Scientist: The starting design is a 69-residue minibinder set against an N-acetyltransferase from Halobacteriales.

Target: MDDVSVRPATTADVPGIQGVARRAWPATYDEFLAEAAIDAILDDWYAADEVEATITAERSVYLVAEDEGIAGYASAAPIDAGGDEREAQLYAIYVDPERWGEDHASEASVSTEDERGESSGGIGTALLDGIVDRLAERDVDRLRVEVLADNTVGVSFYESRGFERTTERERTVGDQALPEYVYYRDL

Starting binder: RRLVAEIVSERRVGDYWVFVVDVRLEDDPESERTIYVEIEAYDVAMPHYRETALFQAVYAYMRRRRAEQ

Co-folded model of the target and the binder:
């Protein structure tokens, strides 16, 4: 029985979305952010009224995965890329680490999204499928995502779900070059 | 140790949003660095850009600190 429901977000979901973000960021970037206590900065920069504005924006597709509370969220919006193809950008897709199912398989073992049935890959896939379905209803031809190369969880997620790397580049942040990938998936 | 990050200005420049972000250790004001983040501008709600700017500034800050060790 599937006990996870993917649906459009409402402003009542904002506290749950903030909670997922607060937990997912340290878990997603564990290799280089594990030593930082970033919980306090997430309280300052993931402000409720900014999340509400994104949820209510006409062009945005903002979804939550609900299972006894908010288990994950994703957001995307069509972009004007100037070409013949209609594109959208995936801005966020995060699953609460407590819901990953990796609590049962936290060892470095090989696993597939079908092996556990209830892993975070399952919720993440459901969120992505919901985003894709809704963008396709808007005649979007392909979905673009930018991901830092060091976000190995994100890279693995996209490559296993039909995204192809089209660009490897460096994004300049301050005086540093951050390796970044651009992925596309046909819809 | 906790980090503090704050967007102190944001401006559209051509096809980019430019954010100026101050990042420091909460317990060490002298650790503060000002970081500029440029993000390709699409016609979407501003919160998408602010989240990205803050994350990239914090990430770059920590990467630099590790390199200085």
């Amino acid at each position: 029985m599937d006990d996870v429901s993917v649906r459009p977000a409402t402003t009542a979901d904002v506290p749950g979305i903030q909670g997922v973000a607060r937990r997912a960021w340290p878990a997603t970037y564990d290799e280089f952010l594990a030593e930082a206590a970033i919980d306090a900065i997430l309280d300052d920069w993931y402000a409720a009224d900014e999340v509400e504005a994104t949820i209510t924006a006409e062009r945005s597709v903002y979804l939550v995965a609900e299972d006894e509370g908010i288990a994950g969220y994703a957001s995307a919006a069509p972009i004007d890329a100037g070409g013949d193809e209609r594109e959208a950008q995936l801005y966020a897709i995060y699953v609460d680490p407590e819901r990953w199912g990796e609590d049962h398989a936290s060892e470095a073992s090989v696993s597939t999204e079908d092996e556990r049935g209830e892993s975070s890959g399952g919720i993440g896939t459901a969120l992505l499928d919901g985003i894709v379905d809704r963008l396709a209803e808007r005649d979007v031809d392909r979905l673009r995502v930018e991901v830092l190369a060091d976000n190995t969880v994100g890279v693995s997620f996209y490559e296993s779900r039909g995204f192809e790397r089209t660009t490897e580049r460096e994004r300049t942040v301050g005086d540093q070059a951050l390796p970044e990938y651009v992925y596309y998936r046909d819809l | 140790r906790r980090l503090v990050a704050e967007i102190v200005s944001e401006r559209r420049v051509g096809d980019y949003w430019v954010f100026v972000v101050d990042v420091r250790l909460e317990d060490d004001p002298e650790s503060e660095r000002t970081i500029y983040v440029e993000i390709e501008a699409y016609d979407v709600a501003m919160p998408h850009y602010r989240e990205t700017a803050l994350f990239q500034a914090v990430y770059a800050y920590m990467r630099r600190r590790r390199a200085e060790q």

How does it sit?

Colleague: Its helix lies against target Trp25, Tyr29, Trp45 and Leu148, while its third strand hydrogen-bonds to target Arg171 and Gly174. All structures and outcomes here are computed, not measured.

Scientist: Binder Val37 grazes target Val173, Val44 rests on target Ala77 and Tyr91, and Leu54 on target Trp45. Does V37F+V44M+L54I make a weaker binder?

Colleague: Yes, a far weaker one in the prediction. No reliable pose emerges, so contacts cannot tell us which substitution is responsible.

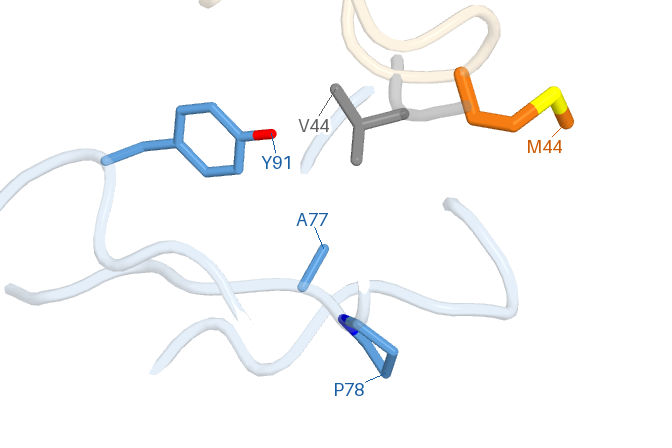
V44M, overlaid on the earlier pose, with the old side chain gray, the new orange, and target Ala77, Pro78 and Tyr91 blue. Throughout, dashed lines are the polar contacts of just the one model drawn; the text follows the consensus of the predictions, so the two can differ.

Scientist: Binder Arg2 touches target Ala37, His48 meets target Thr54 and Tyr91, and Arg64 pairs with target Asp175. Does R2K+H48F+R64I hurt binding?

Colleague: No, it helps predicted binding greatly, making this the best design so far. Lys2 hydrogen-bonds to the target's Asp30 backbone, and binder Leu3 gains backbone bonds to target Phe32 and Ala34. Phe48 adds target Ser60, while Ile64 lies against target Gln176. Better anchoring and packing may both contribute, but no substitution is isolated.

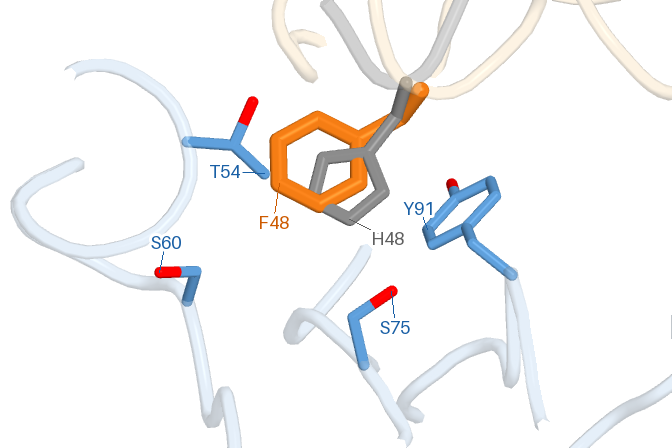
H48F with target Thr54, Ser60, Ser75 and Tyr91.

Scientist: With those substitutions carried forward, binder Ala5 just brushes target Ala37. Does A5I make it stick better?

Colleague: No, predicted binding stays roughly where it was. Ile5 only skims target Leu33, Ala37 and Ile41, probably burying too little surface to matter. Ala5 stays.

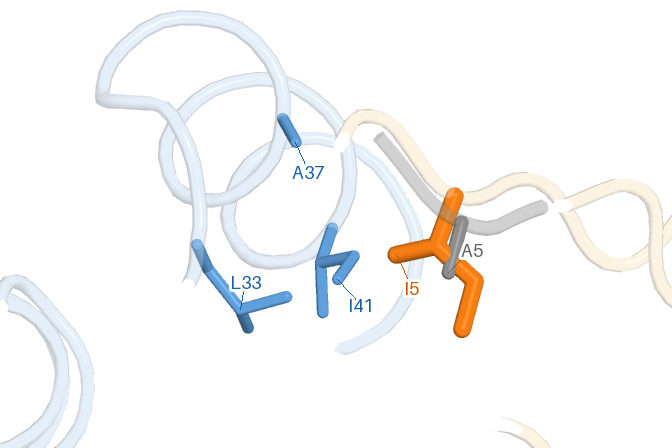
A5I with target Leu33, Ala37 and Ile41.

Scientist: Binder Tyr42 touches target Ile79 and Ala81; Phe55, target Trp25, Tyr29, Phe32 and Leu33; and Ala60, target Val173 and Gln176. Is Y42L+F55G+A60W a weaker binder?

Colleague: Yes, it is predicted to be much weaker. Leu42 meets target Ile79 and Gln89, and Trp60 keeps alanine's partners, but Gly55 scarcely reaches target Tyr29. Lost aromatic packing, a more flexible helix or crowding at position 60 could each contribute.

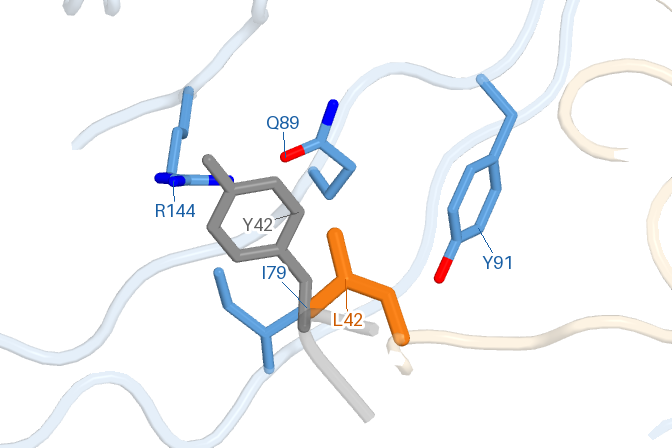
Y42L, with the old binder overlaid on the new pose, near target Ile79, Gln89, Tyr91 and Arg144.

Scientist: Binder Tyr59 lies against target Leu148, Asp150 and Asn151. Does Y59A hurt?

Colleague: No, modelled binding is essentially unchanged. Ala59 hardly reaches target Leu148 and Leu178, suggesting that the ring contributes little despite its contacts. The substitution is not kept.

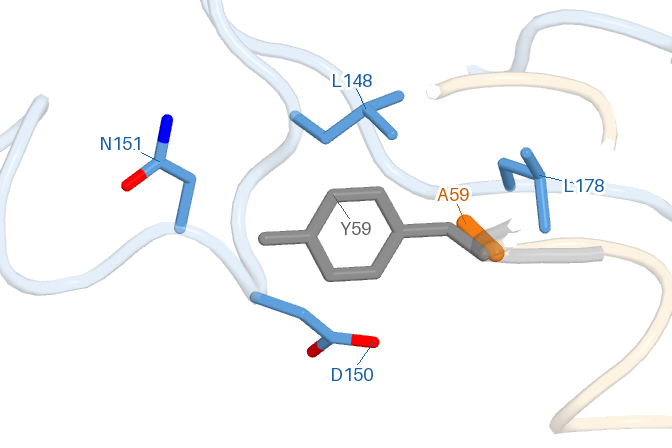
Y59A with target Leu148, Asp150, Asn151 and Leu178.

Scientist: Binder Ile35 touches target Val173, Glu38 has a backbone hydrogen bond with target Arg171, and Val58 meets target Phe32. Does I35V+E38Q+V58A improve binding?

Colleague: No, predicted binding is far worse, and the mutant has no dependable pose. Trimming two hydrophobic side chains might loosen the fit, but that is conjecture.

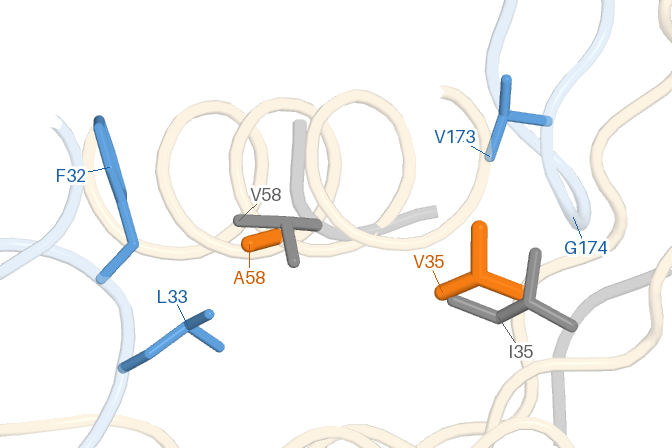
I35V and V58A with target Phe32, Leu33, Val173 and Gly174.

Scientist: Binder Ala60 sits against target Val173 and Gln176. Does A60Y alone weaken binding?

Colleague: Yes, the predicted loss is large. Tyr60 keeps both partners, adds target Gly174 and hydrogen-bonds to target Asp175, yet binder Val44, Phe48 and Arg50 each lose a contact. The bulky ring probably shifts a helix that alanine lets sit close.

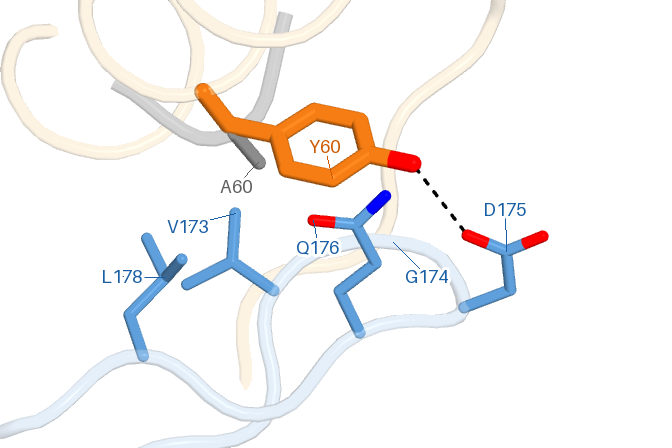
A60Y with target Val173, Gly174, Asp175 and Gln176.

Scientist: Binder Arg50 touches target Trp45 and forms a salt bridge with target Glu50. Phe55 occupies the target's aromatic cluster, and Tyr59 its Leu148 patch. Does R50M+F55R+Y59N hurt?

Colleague: Yes, it hurts computed binding badly. Met50 retains only target Trp45, Asn59 only target Leu148, and Arg55 trades its packing for a hydrogen bond to target Tyr29. Placing a charge among hydrophobic residues is a plausible cost, though it isn't isolated here.

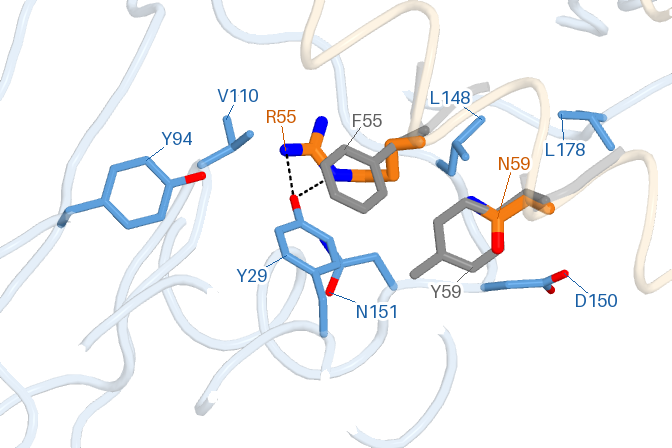
F55R and Y59N with target Tyr29, Tyr94, Leu148 and Asp150.

Scientist: Binder Gln56 contacts target Leu148, Arg171 and Val173. Does Q56L make it hold more tightly?

Colleague: No, expected binding is about the same, so Gln56 stays. Leu56 still meets target Arg171 and Val173, which suggests that the amide is dispensable.

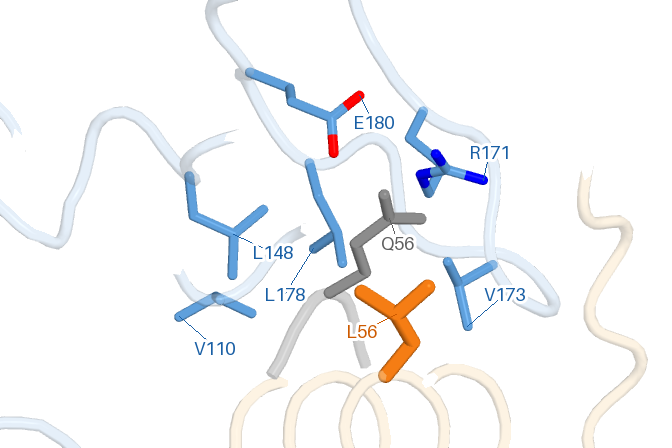
Q56L with target Leu148, Arg171 and Val173.

Scientist: Would R50V, replacing the arginine that meets target Trp45 and Glu50, give a weaker binder?

Colleague: Yes, weaker by prediction. Val50 keeps target Trp45 but has no salt bridge, and binder Leu54 and Phe55 lose contacts. Valine branches near the backbone and suits helices poorly, which may disturb that neighboring packing.

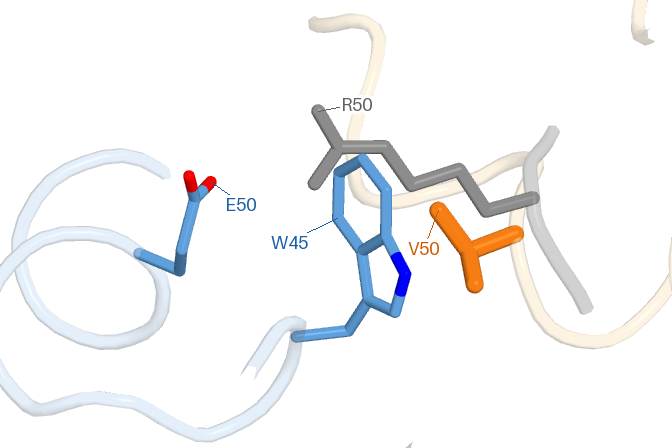
R50V with target Trp45 and Glu50.

Scientist: Binder Tyr36 pairs backbones with target Gly174, Ala60 touches target Val173 and Gln176, and Met62 has no consistent partner. Does Y36H+A60N+M62F harm binding?

Colleague: Yes, severely in the prediction, leaving no trustworthy pose. Enlarging Ala60 is a suspect, given A60Y, but the other substitutions may contribute.

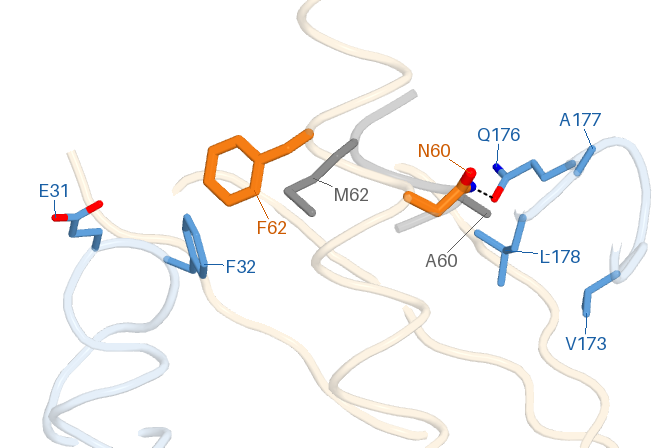
A60N and M62F with target Phe32, Val173, Gln176 and Leu178.

Scientist: Binder Ala45, in the loop before the helix, makes no lasting target contact. Does A45P make it stick better?

Colleague: Yes, predicted binding improves, and this becomes the best design so far. Pro45 only grazes target Ala57, so contacts don't explain the gain. Proline restricts the backbone and may hold the loop in a useful shape.

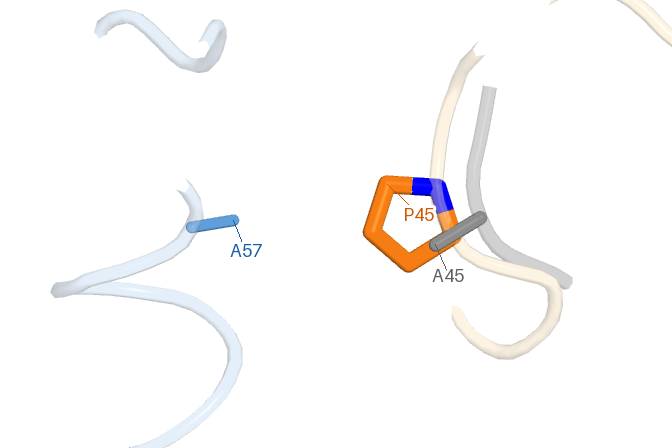
A45P with target Ala57.

Scientist: With Pro45 kept, binder Leu3 pairs backbones with target Phe32 and Ala34, Tyr49 brushes target Tyr91, and Gln56 meets target Arg171 and Val173. Is L3P+Y49F+Q56M weaker?

Colleague: Yes, far weaker as modelled. Phe49 still brushes target Tyr91 and Met56 adds target Leu148, but Pro3 loses the bond to target Phe32. Proline has no backbone amide hydrogen to donate, making it the likeliest cause, though not an isolated one.

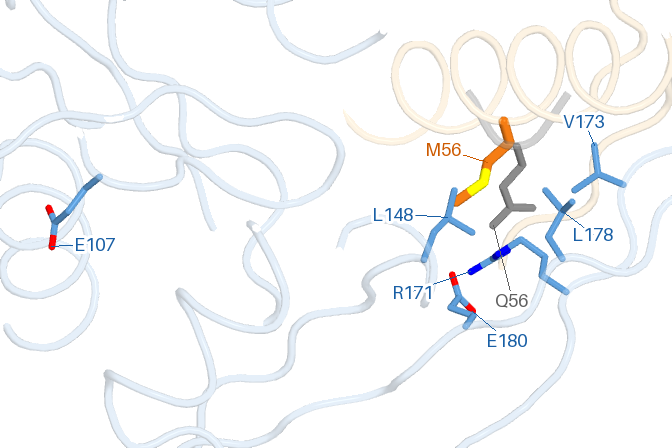
Q56M with target Leu148, Arg171 and Val173.

Scientist: Binder Phe55 fills the target's aromatic cluster, Arg63 pairs with target Asp150 and touches target Leu178 and Pro179, and Ile64 meets target Gln176. Does F55A+R63E+I64V hurt?

Colleague: Yes, it hurts predicted binding. Val64 keeps its partner, but Ala55 has no stable contact, and Glu63 puts negative charge near target Asp150. Lost packing and repulsion could both matter.

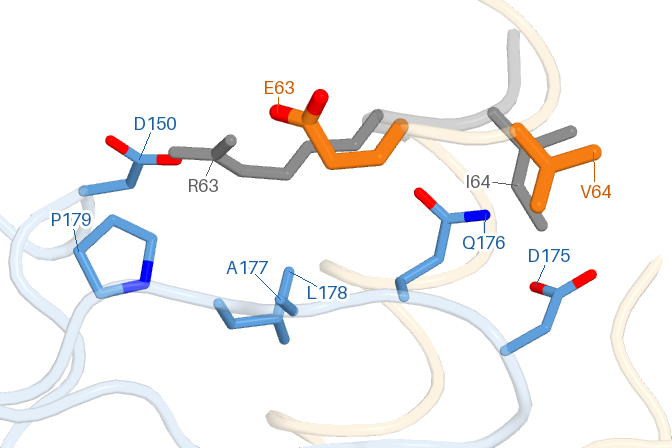
R63E and I64V with target Asp150, Gln176, Leu178 and Pro179.

Scientist: Binder Gln56 rests on target Arg171 and Val173, while Tyr59 and Arg63 both meet the patch around target Asp150. Does Q56H+Y59R+R63K strengthen binding?

Colleague: No, computed binding stays about level, and the mutant is not kept. His56 adds target Leu148 and Arg59 pairs with target Glu107. Lys63 gives up the salt bridge but hydrogen-bonds to the target's Ala177 backbone. The gains and losses may cancel.

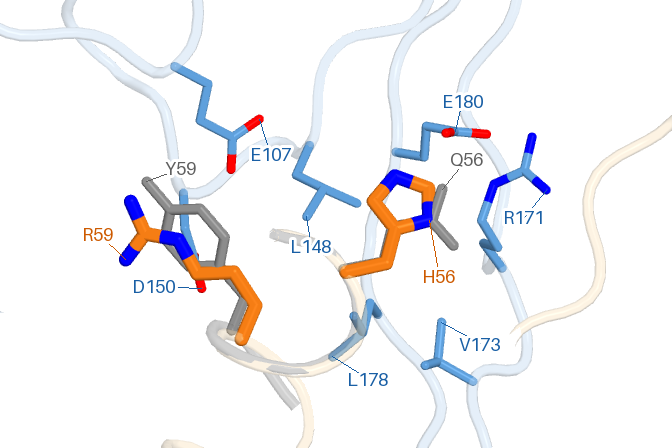
Q56H and Y59R with target Glu107, Leu148, Asp150 and Arg171.

Scientist: Binder Glu51 touches target Tyr94 and hydrogen-bonds to it. Does E51Y make a weaker binder?

Colleague: Yes, predicted binding falls sharply. Tyr51 meets target Trp25 and Trp45 and hydrogen-bonds to target Tyr29, but the original bond disappears, and binder Val4 and Ile7 lose contacts. The site seems to prefer a smaller polar group, despite its aromatic surroundings.

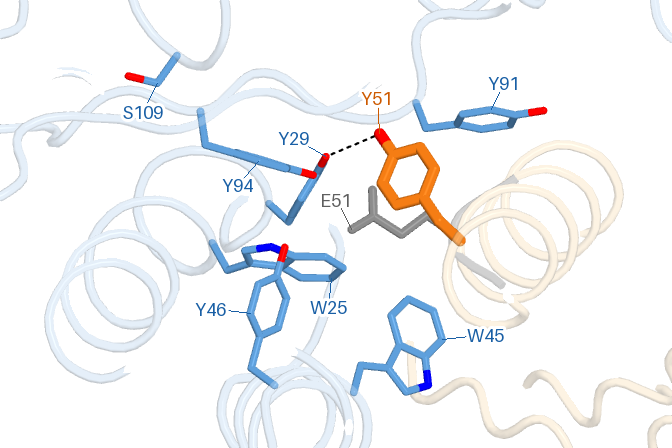
E51Y with target Trp25, Tyr29, Trp45 and Tyr94.

Scientist: Binder Tyr36 bonds to target Gly174, Glu51 to target Tyr94, and Phe55 sits in the aromatic cluster. Does Y36M+E51M+F55W hurt?

Colleague: Yes, modelled binding is much worse. Met36 preserves the backbone bond. Met51 meets target Trp25, Trp45 and Ser109 without a hydrogen bond, and Trp55 retains only target Tyr29 and Leu33. Losing glutamate may matter, as with E51Y, and tryptophan may fit poorly.

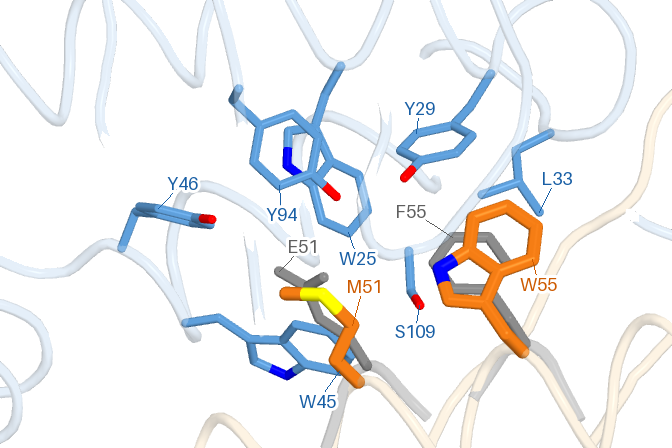
E51M and F55W with target Trp25, Tyr29, Leu33, Trp45 and Tyr94.

Scientist: Binder Arg50 still meets target Trp45 and Glu50. Does R50L make it stick better?

Colleague: No, predicted binding hardly moves, and Arg50 stays. Leu50 keeps target Trp45 without the salt bridge, so that bridge appears dispensable. Valine's problem was more likely its shape or poor fit in a helix.

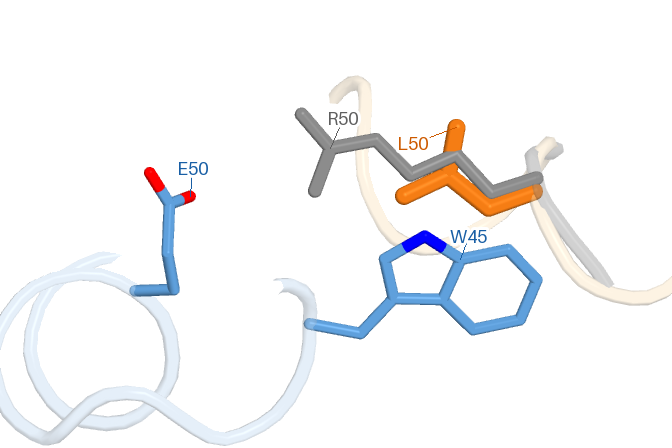
R50L with target Trp45 and Glu50.

Scientist: Which design is best overall?

Colleague: The one carrying R2K+A45P+H48F+R64I, predicted to bind far better than the start, with a confidently modelled interface.

Its sequence: RKLVAEIVSERRVGDYWVFVVDVRLEDDPESERTIYVEIEAYDVPMPFYRETALFQAVYAYMRIRRAEQ

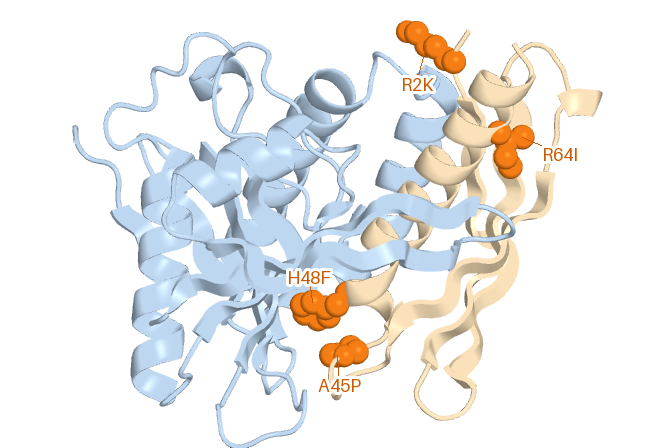
The final complex, with the target pale blue, the binder pale orange and side chains that differ from the start as orange spheres.

Scientist: What does this target want from a binder?

Colleague: The predictions favor a closely seated helix flanked by backbone hydrogen bonds, from binder Leu3 to target Phe32 and Ala34, and from binder Tyr36 to target Gly174. Single substitutions support a small Ala60 against target Val173, Glu51 bonding to target Tyr94, Pro45 in the loop, and a helix-friendly arginine or leucine at binder position 50 against target Trp45.

Combined substitutions suggest, less directly, Phe55 in the target's aromatic cluster, along with Lys2, Phe48 and Ile64 as a set. Binder positions 5, 56 and 59 appear tolerant.

The predictions argue against bulk at binder position 60, tyrosine at 51 and valine at 50, and more tentatively against proline at 3 or negative charge near target Asp150. An added contact seems worth little if it unseats the rest of the interface.